# Designing a nanobody against ketosteroid isomerase

The target is ketosteroid isomerase from Pseudomonadota.

Target sequence: MTSDEQLIRRLYDGFNQRDMEGVLVALADDVAWANGMEGTHIHGRDAVREYWTYQWSVIDPSVEPLSFAQSDDGSTIVEVHQIVRDLQGQVLLDEVIHHAFVVQGGRVQRFDIVGPSELKNVSY

Starting nanobody sequence: QVKLEESGGGLVQAGGSLRLSCAASGSTILLRVMGWFRQAPGKEREFVADINWSSGSTYYADSVKGRFTIYRDNYKNTVYLQMNSLKPEDTAVYYCNAKLFFTRRDYWGQGTQVTVSS

Folding the sequences together gives this model.
Amino acid sequence: MTSDEQLIRRLYDGFNQRDMEGVLVALADDVAWANGMEGTHIHGRDAVREYWTYQWSVIDPSVEPLSFAQSDDGSTIVEVHQIVRDLQGQVLLDEVIHHAFVVQGGRVQRFDIVGPSELKNVSY
Amino acid sequence: QVKLEESGGGLVQAGGSLRLSCAASGSTILLRVMGWFRQAPGKEREFVADINWSSGSTYYADSVKGRFTIYRDNYKNTVYLQMNSLKPEDTAVYYCNAKLFFTRRDYWGQGTQVTVSS
């Protein structure tokens, strides 16, 4: 298990536990984070804090990493089982998706939600 | 996780009108965008129009501007495409499309045939 994989697993664990400050320290100060609610990126730890604060007030997401792969450009691609519930526990999404992370200096620099057509160059 | 059911296709004379409907069911609280694509025989699927689910903002392909109108009914989770001044080149299978928050997966209907005779 690489140091990048260990970092990303800790990030998912902290996210699932709602450990806001524990997750934010894993991010670069100027992180670019894909906004799953708008399809664009937000920038910086303060923006990510605001985004997750709002997200967790309206839905109950859960993310479990299933496998890790390295892309040719140095990104880490994660196969993720995502379950999104409403605040009453009803399942809204239950699917396997892919995330991409760029890790630099032991911190996440960029996060993307990867579409199916974008999964080229993944080594199996 | 949404299912999309289209209706309203058919055969129409050039210059005529049709209205397509697409009802969404399932996790509709996550709807971000709904819209329409079309695919003519031997051609790539192309964008027609979409509507932002919360704001109601619309966007149209240049080829349909002024002739087609997209609108929504949030209570019925249904999007409509009013197609006026139809031309033979509008002949295609029309597909409803939905995009949800928190996923890059597109959701598609099974398609409805629109045939415009000259």

All structures and binding outcomes here come from computation, not from measurement.

## CDR3 and CDR1 at the interface

How does a mutant with Phe102→Leu and Thr103→Gln stack up against the starting design, our incumbent? In the binder's CDR3, Phe102 rests against target Gly36, Met37, Gln55 and Ile59, and its backbone hydrogen-bonds to Gly36 and Gln82. Its neighbour Thr103 hydrogen-bonds to target Glu95.

Behind it in predicted binding. The mutant cannot be placed reliably on the target, and this comparison cannot tell us which swap is responsible.

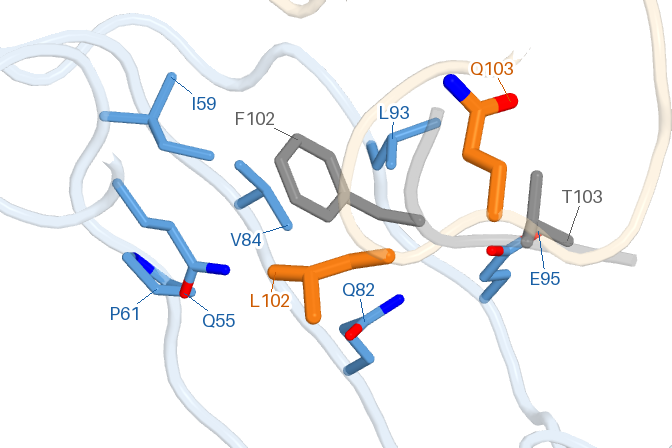
Phe102→Leu and Thr103→Gln, with old side chains in gray, new ones in orange, and target residues including Gln55, Ile59, Gln82 and Glu95 in blue. Here and below, any dashes link polar atoms that lie close in one sampled model; the text goes by what most predictions agree on, which may be fewer bonds.

Does Leu30→Trp make the nanobody bind more tightly? Leu30, in CDR1, lies against target Leu92 and Leu93.

No, it is predicted to bind less tightly. The new contacts are uncertain, but tryptophan's double ring may be too bulky for this hydrophobic spot.

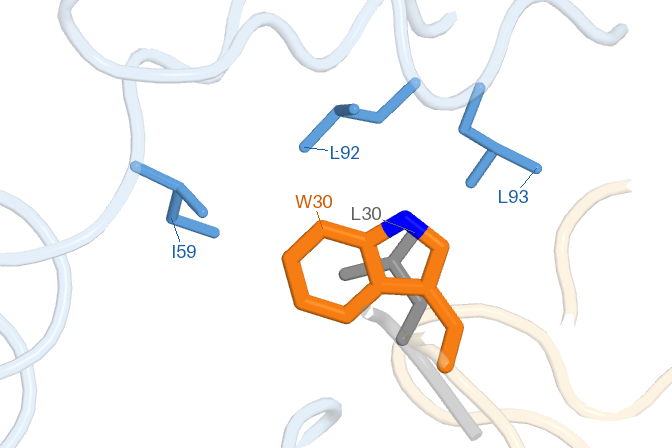
Leu30→Trp beside target Ile59, Leu92 and Leu93.

Does Leu100→Ala damage binding? This CDR3 leucine only grazes target Leu93.

It does; predicted binding suffers, and no dependable structure emerges. So faint a contact hardly explains the loss, though the leucine might help support the shape of its own loop.

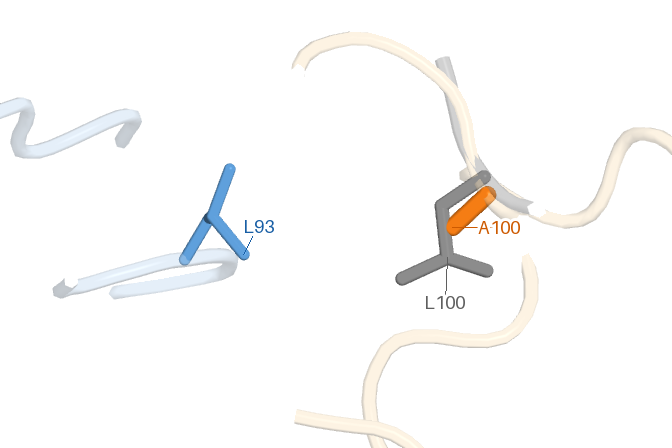
Leu100→Ala beside target Leu93.

Is Arg105→Ile good or bad for binding? Arg105, in CDR3, forms a salt bridge with target Glu95.

Neither, by the prediction, so the incumbent stays. The isoleucine just brushes target Glu95 and Val96, while binder Tyr107 gains a hydrogen bond to Glu95. That bond may offset the lost salt bridge, or the bridge may be worth little.

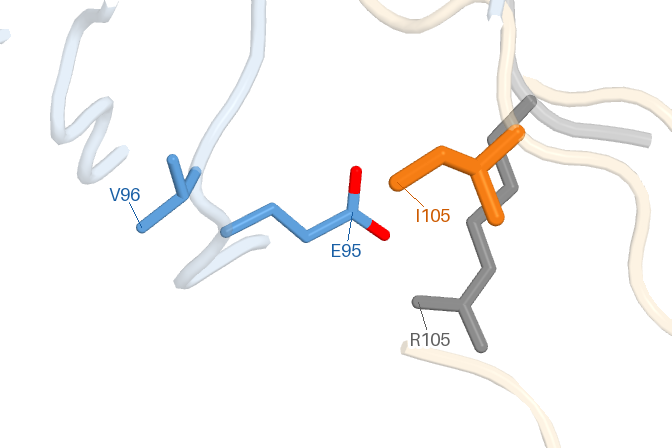
Arg105→Ile beside target Glu95 and Val96.

Where does Ser27→Arg stand against the incumbent? Ser27, in CDR1, touches target Leu92 and hydrogen-bonds to its backbone.

Behind it in computed binding, with no trustworthy placement. A short hydroxyl side chain suits a close approach to the target backbone, which the long arginine probably cannot reproduce.

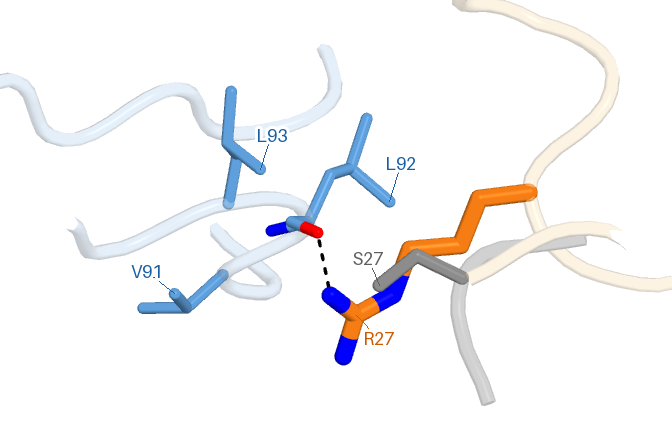
Ser27→Arg beside target Val91, Leu92 and Leu93.

## Around target Met37 and Leu92

Does the Phe101→Ser mutant hold the target more tightly? Phe101, in CDR3, leans on target Met37.

Yes, it is predicted to bind more tightly, and it becomes the incumbent. Ser101 still touches Met37 and adds a hydrogen bond to its backbone, while binder Arg32 gains contact with target Glu38 and Gly39. Removing the ring may let the binder settle more closely against this stretch.

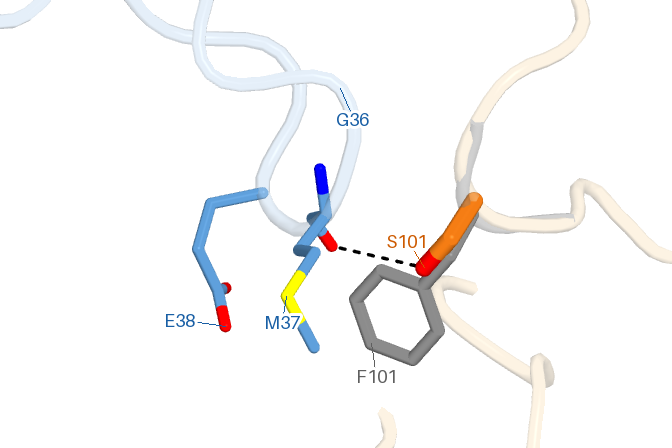
Phe101→Ser beside target Gly36, Met37 and Glu38.

Does Ile29→Leu harm binding? Ile29, in CDR1, sits against target Leu92.

It doesn't; predicted binding is stable, and the incumbent keeps its place. Leucine makes the same contact, suggesting that either branching pattern serves at this size.

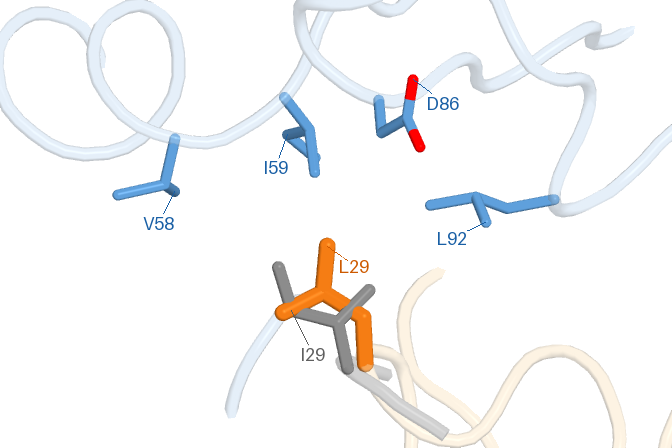
Ile29→Leu beside target Val58, Ile59, Asp86 and Leu92.

With Ser101 in the binder, is Leu30→Trp good or bad? In this incumbent, Leu30 contacts target Leu92.

Very bad for predicted binding. There is no reliable structure to inspect, but a loss in both backgrounds supports the idea that tryptophan fits poorly here.

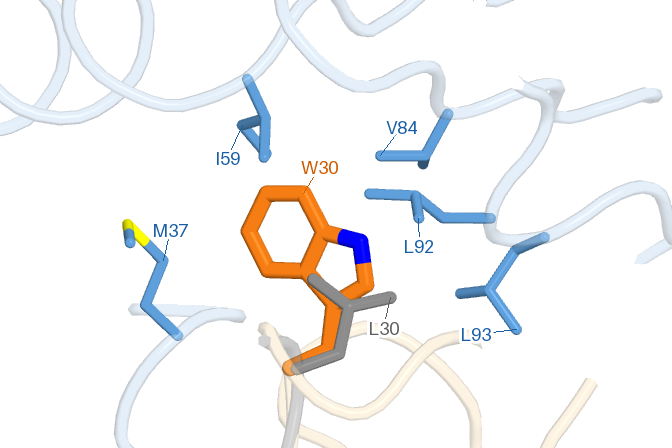
Leu30→Trp, laid onto the earlier design's pose, beside target Met37, Ile59, Val84, Leu92 and Leu93.

How does Ser27→Phe together with Ser101→Val compare with the incumbent? Each binder serine touches a target residue and hydrogen-bonds to its backbone: Leu92 for Ser27, and Met37 for Ser101.

Far behind it in predicted binding, and the new contacts cannot be assigned. Both swaps remove a bonding hydroxyl, a plausible cost, but their effects cannot be separated.

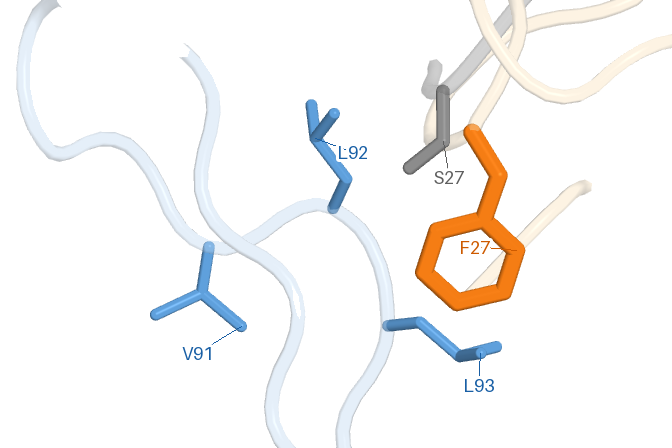
Ser27→Phe beside target Val91, Leu92 and Leu93.

Does Arg32→Leu tighten binding? Arg32, in CDR1, lies along target Glu38 and Gly39.

No, binding is expected to loosen, and the mutant's position is unclear. Arginine's reach and positive charge may suit the area around a glutamate better than leucine does, although the modelled contact is not a salt bridge.

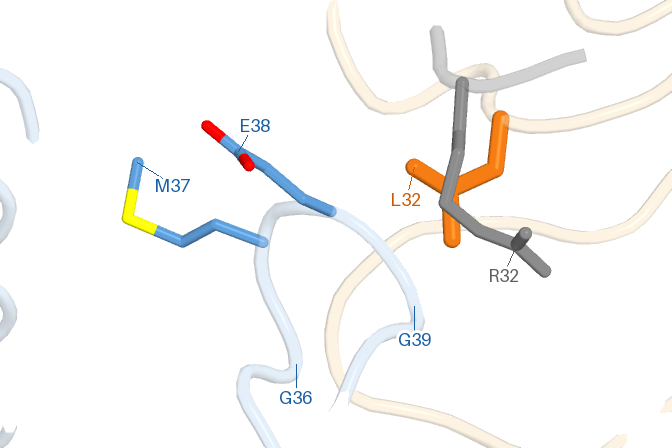
Arg32→Leu beside target Gly36, Met37, Glu38 and Gly39.

Does Leu30→Lys damage binding? It replaces the CDR1 leucine that meets target Leu92.

It does; predicted binding suffers badly. No convincing arrangement emerges, but putting a charge against a hydrophobic surface is a likely penalty.

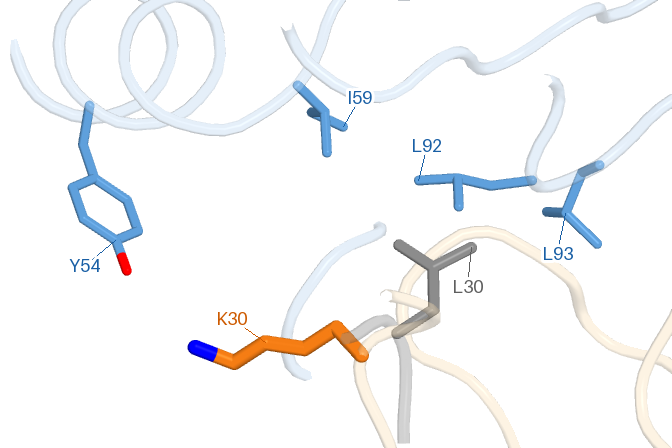
Leu30→Lys, laid onto the earlier design's pose, beside target Tyr54, Ile59, Leu92 and Leu93.

## CDR3 between target Gly36 and Glu95

Are Ser101→Met and Arg105→Asn, taken together, good or bad for binding? Binder Ser101 touches target Met37 and bonds to its backbone, while Arg105 now makes only glancing contact with target Glu95.

Very good, by the prediction, and both swaps enter the incumbent. Met101 lies against target Met37 without the hydrogen bond. Asn105 both touches and hydrogen-bonds to target Glu95, and binder Tyr107 gains a bond to that glutamate too.

Flexible methionine may fit its hydrophobic partner well, and asparagine's amide can donate a hydrogen bond to a carboxylate. Neither swap can claim the gain alone. The Tyr107 bond also appears with Arg105→Ile, so it does not guarantee an improvement.

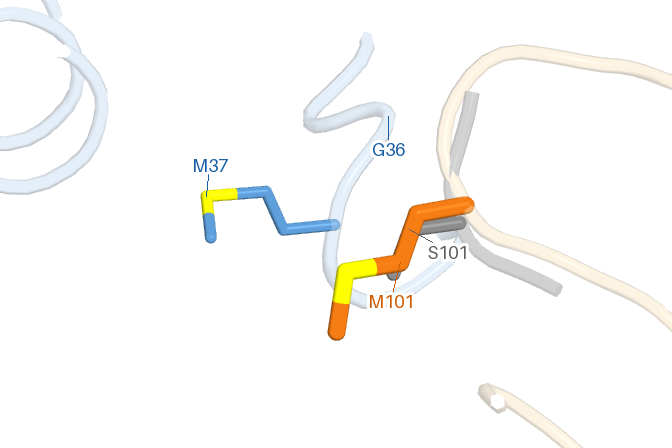
Ser101→Met beside target Gly36 and Met37.

How does Phe102→Leu alone fare against this incumbent? Binder Phe102 still contacts target Gly36, Met37, Gln55 and Ile59, with hydrogen bonds from its backbone to Gly36 and Gln82.

Ahead of it in predicted binding, so the swap is carried forward. Leu102 keeps both bonds and nestles against target Gly36 and Val84, giving up the ring's other contacts. Binder Leu30 now also reaches target Ile59 and Val84, perhaps because the smaller side chain leaves it room.

The earlier loss when this swap is paired with Thr103→Gln may therefore stem from the glutamine. However, binder positions 101 and 105 also differ, so that is not settled.

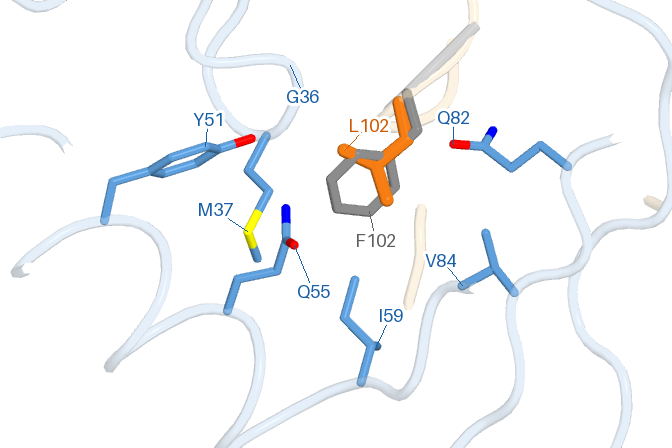
Phe102→Leu beside target Gly36, Met37, Gln55, Ile59, Gln82 and Val84.

## The target's Leu92 and Ile113 strands

Does the Leu30→Asp mutant bind more tightly than the incumbent? Binder Leu30 now sits among target Ile59, Val84, Leu92 and Leu93.

No, far less tightly, according to the prediction. Its contacts are uncertain, but aspartate would probably have to shed water among these nonpolar side chains with nothing to balance its charge.

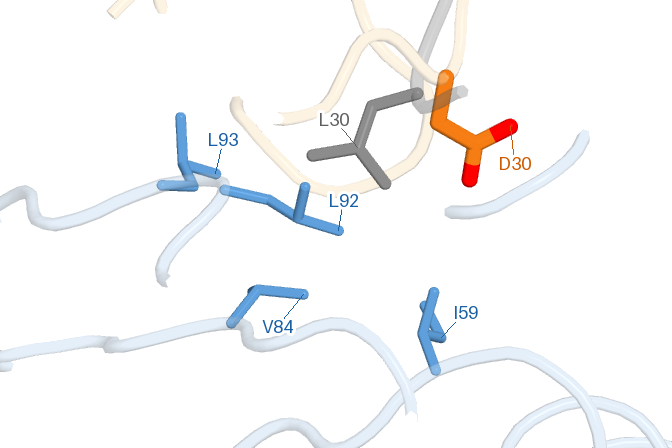
Leu30→Asp, laid onto the earlier design's pose, beside target Ile59, Val84, Leu92 and Leu93.

Does Ser27→Trp hurt binding? Binder Ser27 still touches target Leu92 and hydrogen-bonds to its backbone.

It does; computed binding weakens. Tryptophan spreads across target Leu92, Leu93, Asp94 and Glu95, but the hydrogen bond disappears and binder Leu30 loses touch with target Ile59. The broader contact apparently fails to repay those losses.

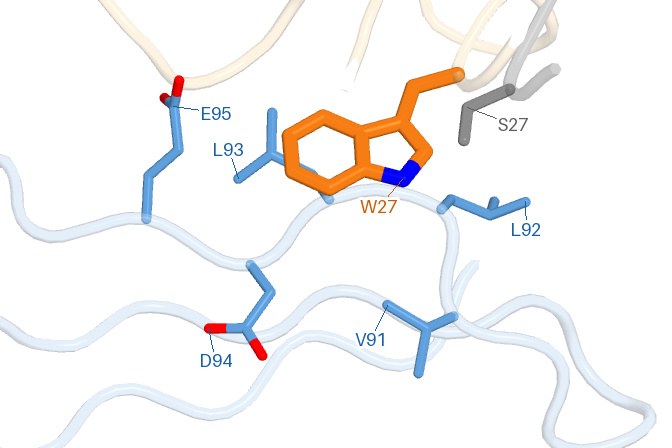
Ser27→Trp beside target Val91, Leu92, Leu93, Asp94 and Glu95.

Good or bad for binding: Arg104→Met? This CDR3 arginine runs along target Ile113, Val114 and Gly115, hydrogen-bonds to the Ile113 backbone and forms a salt bridge with target Glu118.

Neither; predicted binding is about level, and the incumbent stays. Methionine lies along the same stretch without either polar interaction, suggesting that a long side chain covering this surface may matter more than its charge.

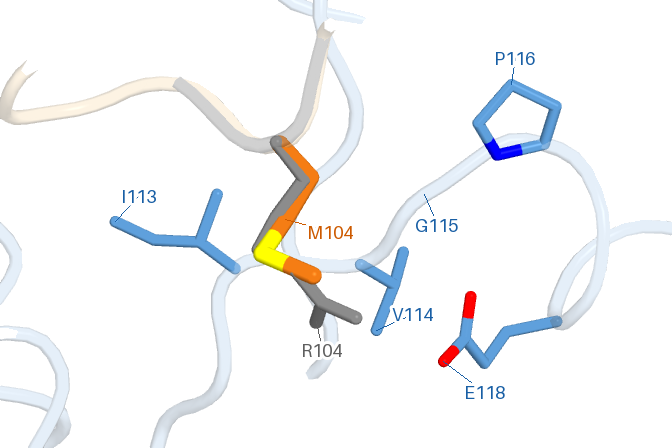
Arg104→Met beside target Ile113, Val114, Gly115, Pro116 and Glu118.

## The whole interface

The best design carries Phe101→Met, Phe102→Leu and Arg105→Asn. It is predicted to bind far better than the starting nanobody, and its interface is modelled with confidence.

Final sequence: QVKLEESGGGLVQAGGSLRLSCAASGSTILLRVMGWFRQAPGKEREFVADINWSSGSTYYADSVKGRFTIYRDNYKNTVYLQMNSLKPEDTAVYYCNAKLMLTRNDYWGQGTQVTVSS

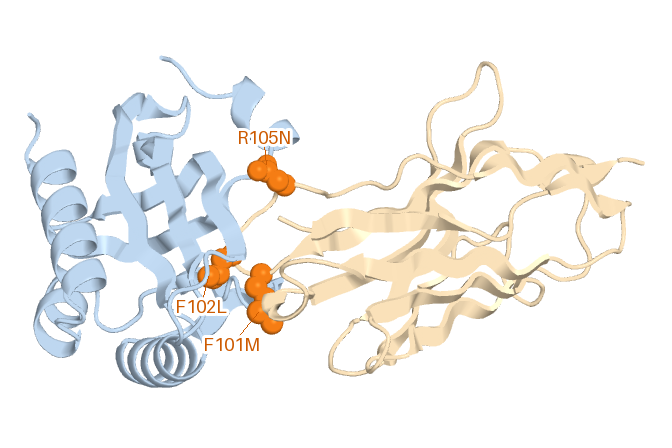
The whole final complex, with the target pale blue, the binder pale orange and side chains that differ from the start as orange spheres.

In CDR1, the predictions favor a medium-sized hydrophobic residue at position 30, where leucine meets target Ile59, Val84, Leu92 and Leu93. They also favor a small hydrogen-bonding serine at 27 for the target's Leu92 backbone, and arginine over leucine at 32 beside target Glu38. Binder position 29 accepts isoleucine or leucine.

In CDR3, they favor Met101 and Asn105 as a pair, offering a flexible nonpolar partner to target Met37 and a polar one to target Glu95. Binder Thr103 and Tyr107 also hydrogen-bond to that glutamate, though neither is tested alone. In this setting, leucine is preferred to phenylalanine at 102, with its backbone bonded to target Gly36 and Gln82. Binder position 104 accepts the long side chain of either arginine or methionine.

The predictions argue against charge or tryptophan at binder position 30, large side chains at 27, and trimming Leu100 to alanine. Overall, they favor well-fitted hydrophobic side chains supported by hydrogen bonds, while each salt bridge tested can be traded away at little predicted cost.